Q: The target is an S1 motif domain-containing protein from the Terrabacteria group.

Target sequence: MTEEMNQIDVQVPEVGDVVKGIVSKVEDKHVNVDIVNVKQPGIIPISELSSLHVEKASDVVKDGDELELKVTKVEDDALILSKRAVDADRAWEDLEKKFETKEVFEAEVKDVVKGGLVVDIGVRGFIPASLVEAHYVEDFTDYKGKTLSLVVVELDREKIA

Starting minibinder: SDRRWYVAVVEFRRDGEPILLAIPLRATREERERARRRFRALIEYARERGLEYGAIFIEIEPQ

Predicted structure:
């Protein structure tokens, strides 16, 4: 496959690197990707296409799509990639900006679970039931689909490279 | 009307399964300040042990 290394540098990606990929084939439960400037092919498992449940990979991507993807694992024959991880990084960057500006922003309650509310803030967020209108809320079903106004008070994270 | 203060704790991820840290808090300002101190203590715990985490403290604006 690669016999000459002096014309275009062949990159050897490491876990945590962001690469550009072009979808070469969409399978039912994974996506094959040609990675720009990288010799190894890429595979995106269906669980890594979105933070939300995905029924079929073709519901999210199609052949020829250009994607930014994070390397989550290096195997002998392929790189395992994540679109979900890149989208999460971008969501955290956006939240950091909102923290810096004290922006009031809106987020939708996606689900109601026994312990609280699941909110969509670009990363997986959870609000324990005891913290929602702490003195009189007994039934949370009315919150599903409701939009909350939020402000980020403090933010910190540590990524593994 | 009355102000409400809330906390959202985002999952820490380690080796597959997420680790969820949640602080069940009442909405008074005094309780919020204690929650912020606890929130920061949990972050320091994670840092000292080299854990990957994403932590965010969010308030819900009352209507």
């Amino acid at each position: 496959m690669t016999e000459e290394m002096n014309q275009i540098d062949v990159q050897v990606p490491e876990v945590g690197d962001v690469v550009k990929g072009i979808v070469s084939k969409v399978e039912d439960k994974h996506v094959n990707v040609d990675i720009v400037n990288v010799k190894q092919p890429g595979i995106i498992p269906i669980s890594e296409l979105s933070s939300l449940h995905v029924e079929k990979a073709s519901d999210v991507v199609k052949d020829g799509d250009e994607l930014e993807l994070k390397v989550t694992k290096v195997e002998d024959d392929a790189l395992i990639l994540s679109k979900r991880a890149v989208d999460a990084d971008r969501a955290w960057e956006d939240l950091e900006k909102k923290f810096e500006t004290k922006e009031v922003f809106e987020a939708e309650v996606k689900d109601v679970v026994k312990g609280g509310l699941v909110v969509d803030i670009g990363v997986r967020g959870f609000i324990p039931a005891s913290l929602v209108e702490a003195h009189y809320v007994e039934d949370f079903t009315d919150y599903k689909g409701k939009t909350l106004s939020l402000v980020v008070v403090e933010l910190d994270r540590e990524k593994i490279a | 009307s009355d102000r409400r203060w809330y906390v959202a704790v985002v999952e820490f991820r380690r080796d597959g399964e997420p680790i969820l840290l949640a602080i069940p808090l009442r909405a008074t300002r005094e309780e919020r300040e204690r929650a912020r101190r606890r929130f920061r203590a949990l972050i320091e715990y994670a840092r000292e042990r080299g854990l990957e985490y994403g932590a965010i403290f969010i308030e819900i604006e009352p209507q």

A: All structures and binding outcomes here are model predictions, so experiments might show something different.

Q: I only want variants that improve binding. Does mutating the binder with V9M, R36L and Y53F qualify?

A: It qualifies; predicted binding rises sharply, making this the running best. On the first strand, the longer M9 rests against target G125 and F126, where valine only grazed F126. In the helix, L36 gives up a salt bridge to target E154 but lies against V153 and E154. On the third strand, F53 loses the hydrogen bond to target D156 but keeps its other contacts. The pose shifts, and binder R47 gains a salt bridge to target E158. Better nonpolar packing may explain the gain, though no single mutation can be credited.

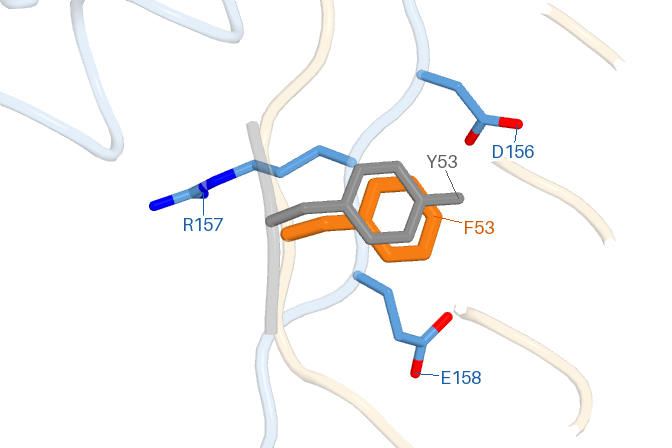
Y53F, with the old side chain gray, the new one orange, and target D156, R157 and E158 blue. Dashes in these pictures mark polar contacts in a single prediction; the description keeps to bonds found in a majority of the models.

Q: Tell me whether R3E, G54R and I58L leave binding better or worse than the running best.

A: Much worse, by prediction. Loop position 3 has no lasting target contact either way. On the third strand, R54 presses against target W92 and R157, which glycine hardly reached, and position 58 moves from target L150 to V152. Arginine beside arginine could be unfavorable, but the effects aren't separated.

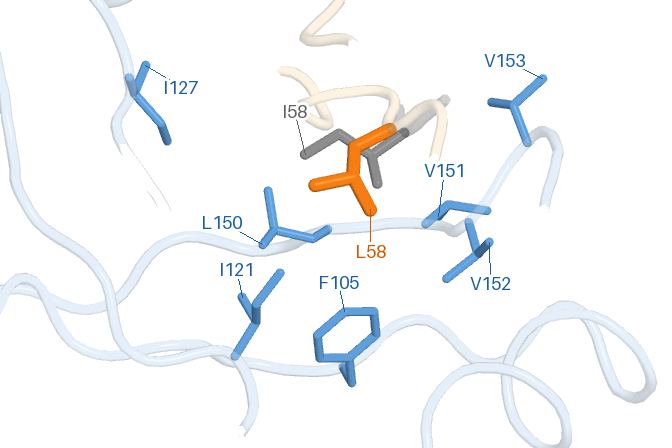
I58L among target residues including L150, V151 and V152.

Q: Is the G50F, I56Q, Q63W variant a gain or a loss?

A: Seemingly a large loss, with no reliable binding mode predicted. Binder loop residues G50 and Q63 only brushed the target, but third-strand I56 sat among target W92, L95, V152 and L155. A polar glutamine plausibly suits that hydrophobic patch poorly.

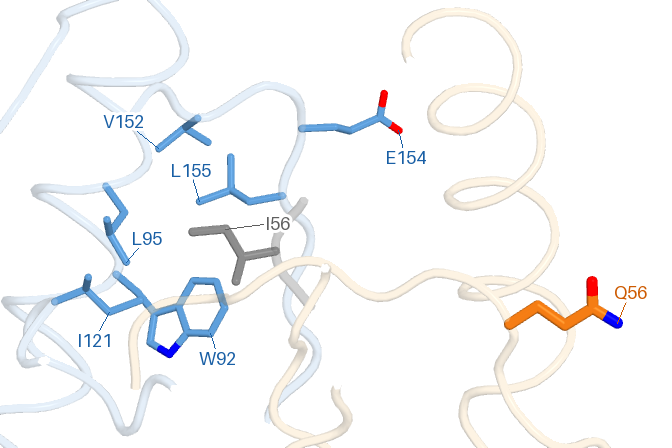
I56Q, laid onto the earlier pose, with target W92, L95, V152 and L155.

Q: Is the V7M, F39L, E59L variant going to bind worse?

A: Yes, far worse in the model, which cannot place it with confidence. First-strand V7 lay lightly near target F126 to P128, helix residue F39 leaned on target E154, and third-strand E59 made a backbone hydrogen bond to target V151. Those contacts don't reveal which mutation hurts.

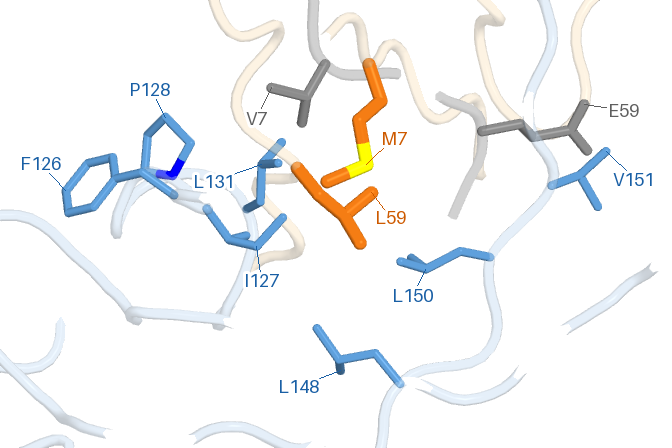
E59L and V7M, laid onto the earlier pose, near target F126, P128, L131 and V151.

Q: Does W5Y with M9V and G54Q qualify as an improvement?

A: It doesn't; predicted binding goes down. On the first strand, Y5 loses tryptophan's contact with target L131, and V9 only skims the G125 and F126 surface that methionine covered. Q54 adds contact with target W92 and R157. The smaller first-strand side chains may leave too little surface buried.

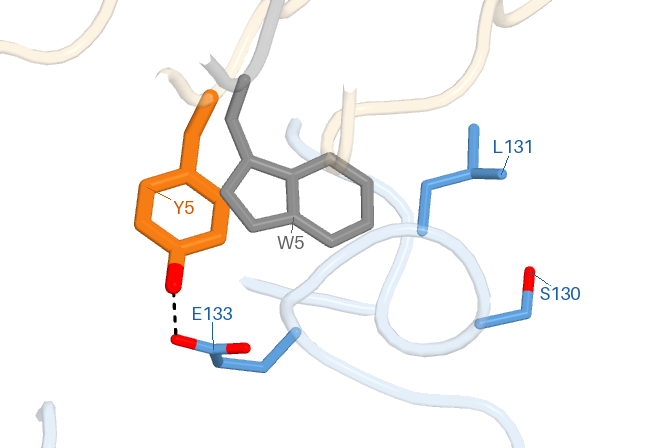
W5Y beside target S130, L131 and E133.

Q: Do A22V, E59Y and I60L leave binding better or worse?

A: Much worse in the prediction, with no dependable placement. Second-strand A22 touched target P128, while third-strand E59 paired with target V151 and I60 sat against L150. Added bulk or altered branching might spoil those fits.

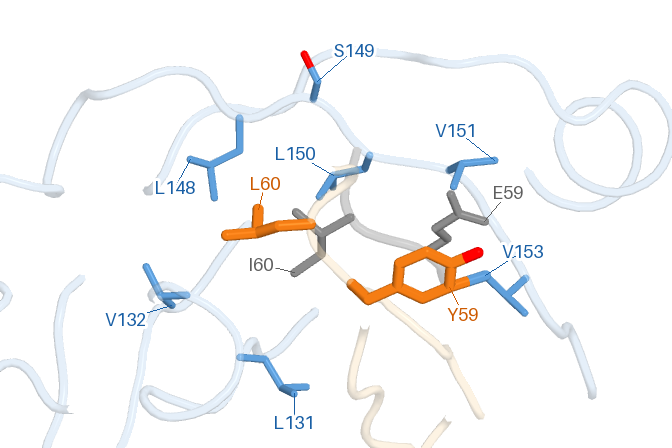
I60L and E59Y near target S149, L150 and V151.

Q: In your view, is L36N, E52M, F57P a gain or a loss?

A: A heavy predicted loss, and the pose becomes uncertain. Binder L36 lay against target V153 and E154, and loop residue E52 against K159 and I160. Third-strand F57 made backbone hydrogen bonds with target V153 and E154. Proline lacks the backbone NH for such pairing, so it is a likely suspect.

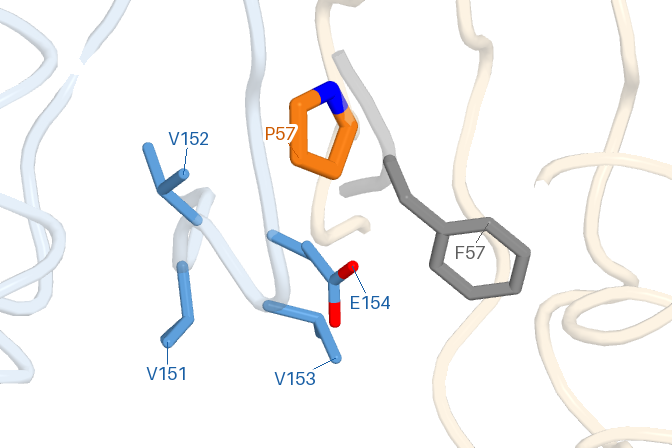
F57P, laid onto the earlier pose, beside target V151 to E154.

Q: Will the R40I, L51R, E61D variant bind worse?

A: Yes, much worse as modelled, without a trustworthy pose. In the helix, isoleucine cannot keep R40's salt bridge to target E154, which may matter. Of the binder's loop residues, L51 hardly touched the target, while E61 paired with target S149 and contacted V151, a longer reach for aspartate.

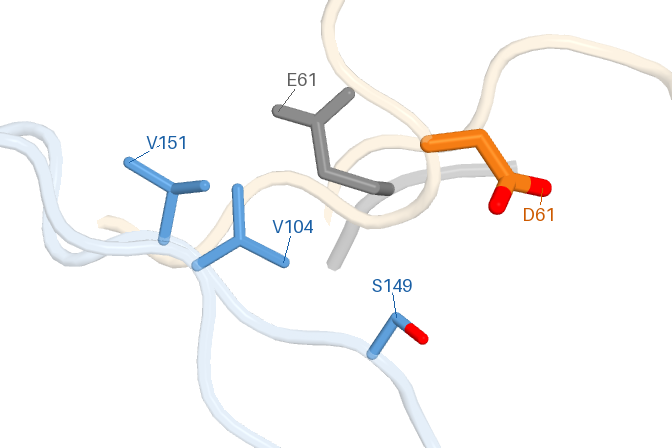
E61D with target V104, S149 and V151.

Q: Does V7Y with F39T and A55T make the cut?

A: It doesn't; predicted binding falls steeply, and no pose is convincing. Y7 brings a large ring where valine only grazed the target, T39 removes the ring that met target E154, and T55 adds branching where the third strand bonds to target D156's backbone. Any of these might contribute.

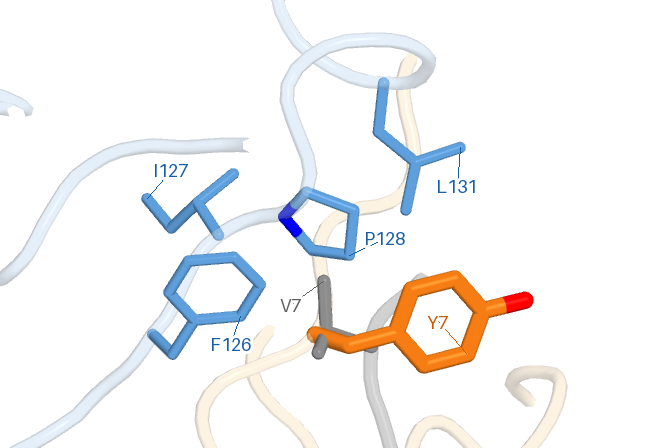
V7Y near target F126, I127, P128 and L131.

Q: Tell me whether G54R alone is better or worse than the running best.

A: Far worse by prediction, with no settled pose. Binder G54 lies close to target W92, D156 and R157. I infer that there is little room for a side chain, which also fits the earlier losses containing R54 or Q54. Repulsion from target R157 may add to arginine's cost.

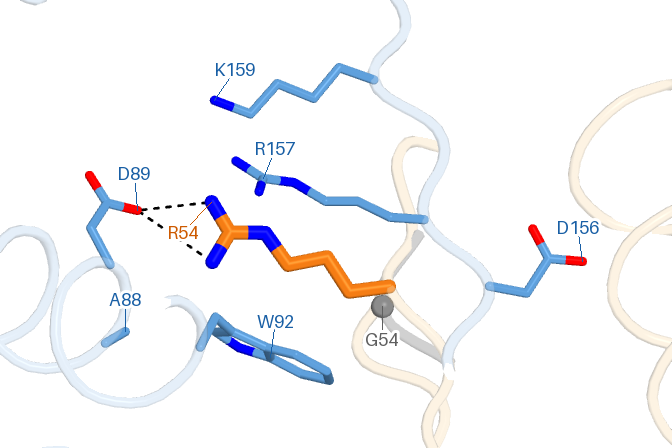
G54R among target residues including W92, D156 and R157.

Q: Is V7Y by itself a gain or a loss?

A: Seemingly a loss. The binder's tyrosine hydrogen-bonds to the backbone of target F126 and lies against F126, I127, P128 and L131, all of which valine only brushed. These added contacts don't explain the predicted drop. It is milder than with F39T and A55T included, suggesting that pair does further harm.

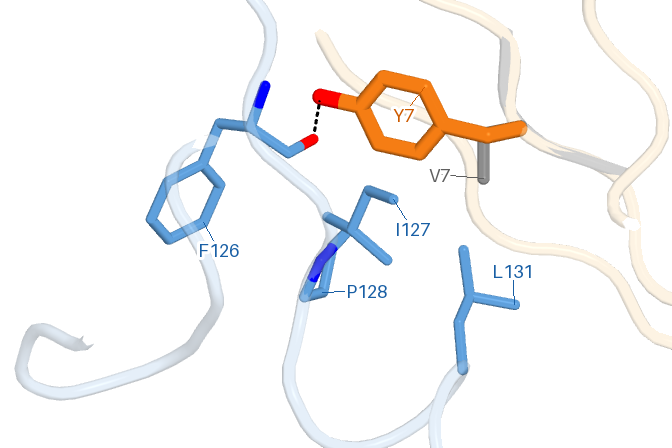
V7Y with target F126, I127, P128 and L131.

Q: Is the I23Y, P24A, I58L variant going to bind worse?

A: No, it is predicted to bind better and becomes the running best. On the second strand, Y23 gains a faint contact with target P128, while A24 touches the target more lightly than proline did at P128 and L131. L58 again trades target L150 for V152. The contacts offer no clear cause, though removing proline may relax the strand. I58L appears acceptable here, pointing further to G54R in their shared loss.

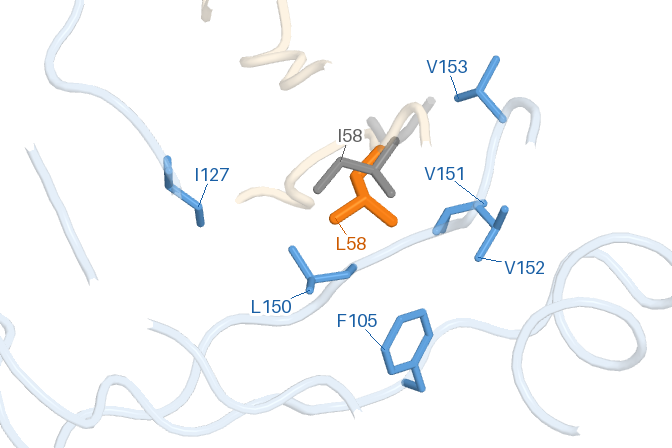
I58L with target residues including I127, L150 and V152.

Q: Does G54R qualify on this new running best?

A: It doesn't; predicted binding again drops sharply, with no reliable pose. Binder G54 still sits by target W92, D156 and R157, so the same crowding probably applies.

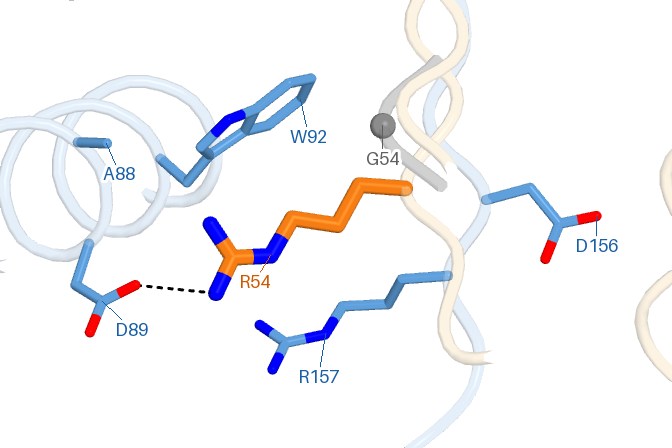
G54R beside target W92, D156 and R157.

Q: Does L20E leave binding better or worse?

A: Better, the model predicts, so it joins the running best. Second-strand L20 rested against target F126; glutamate instead forms a salt bridge with target R124. With only one mutation, the charge pair is the likely source of the gain.

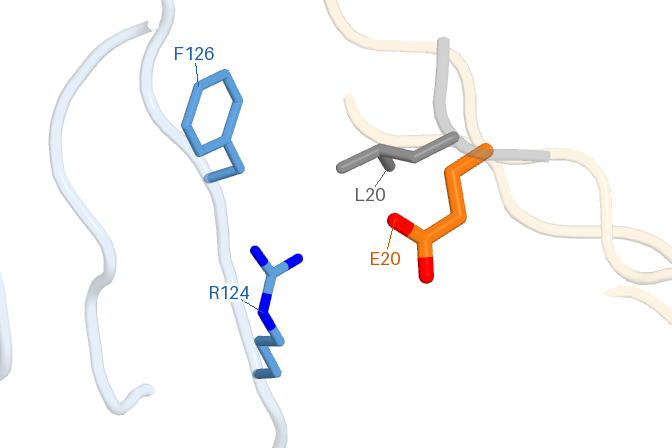
L20E with target R124 and F126.

Q: Is F39N, G54I, I60D a gain or a loss?

A: A large computed loss, with the placement in doubt. Binder N39 removes the ring against target E154, I54 adds bulk at the apparently tight glycine site, and D60 puts a charge where isoleucine met hydrophobic target L150. Each is a plausible liability.

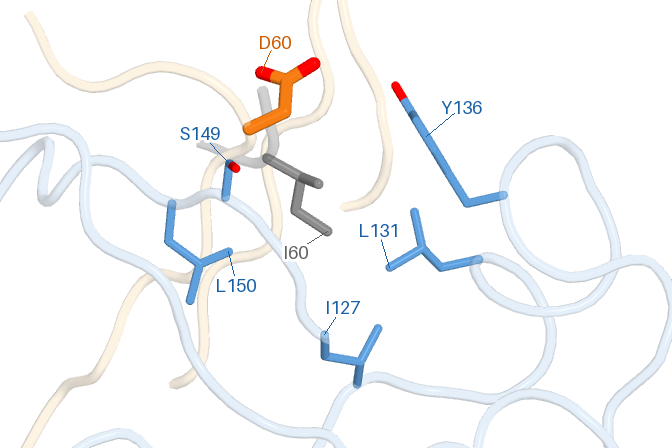
I60D, laid onto the earlier pose, near target L131, Y136 and L150.

Q: Will the F57W variant bind worse?

A: Yes, far worse in the prediction. Binder W57 keeps the backbone bonds and packing with target V153 and E154, but the pose shifts. Binder W5 gains contacts with target F140 and Y143, while binder Y6, V7 and M9 lose theirs with target V153, I127 and G125, respectively. The larger ring may push the first strand out of place.

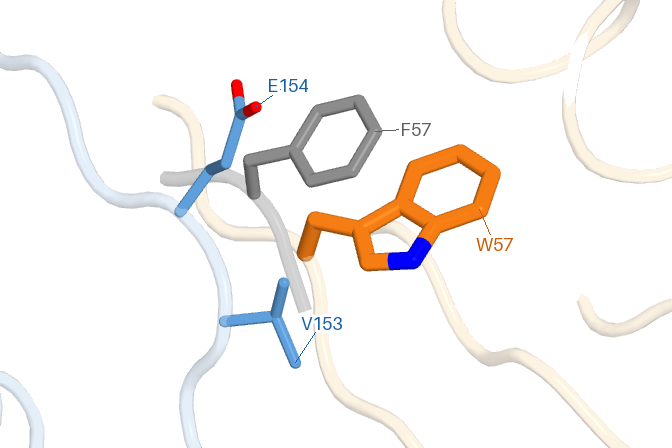
F57W with target V153 and E154.

Q: Which design is best overall?

A: The one carrying V9M, L20E, I23Y, P24A, R36L, Y53F and I58L. It has a confidently modelled interface and is predicted to bind far better than the start.

Final sequence: SDRRWYVAMVEFRRDGEPIELAYALRATREERERALRRFRALIEYARERGLEFGAIFLEIEPQ

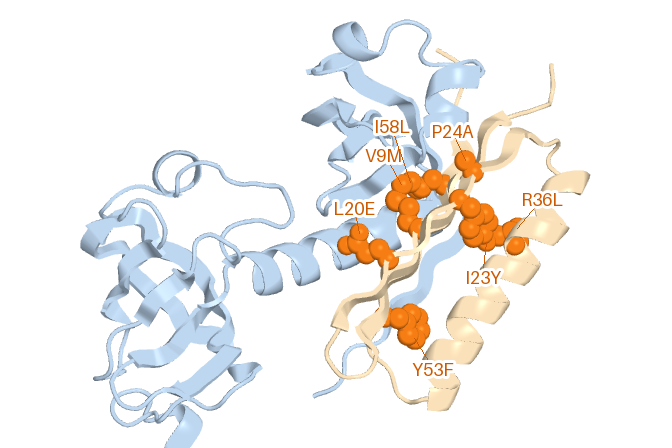
The final complex, with the target pale blue, the binder pale orange and the mutated side chains as orange spheres.

Q: What does this target want from a binder?

A: The predictions favor a strand whose backbone pairs along target S149 to E158, through binder positions 53, 55, 57, 59 and 61. Its side chains are largely hydrophobic: I56 for the patch around target W92 and L95, F57 against V153 and E154, L58 against V152, and I60 against L150.

Alongside it, they favor nonpolar cover from binder W5 on target L131, M9 on G125 and F126, and L36 and F39 near E154. Charges should be complementary, with binder E20 facing target R124, R40 facing E154, and R47 facing D156 and E158. Among these choices, E20 and F57 have the most direct support; most others rest on contacts and grouped mutations.

The predictions argue against arginine at binder position 54, where glycine seems safest, tyrosine at 7 and tryptophan at 57. Less certainly, they disfavor proline in the pairing strand and polar residues at 56 or 60.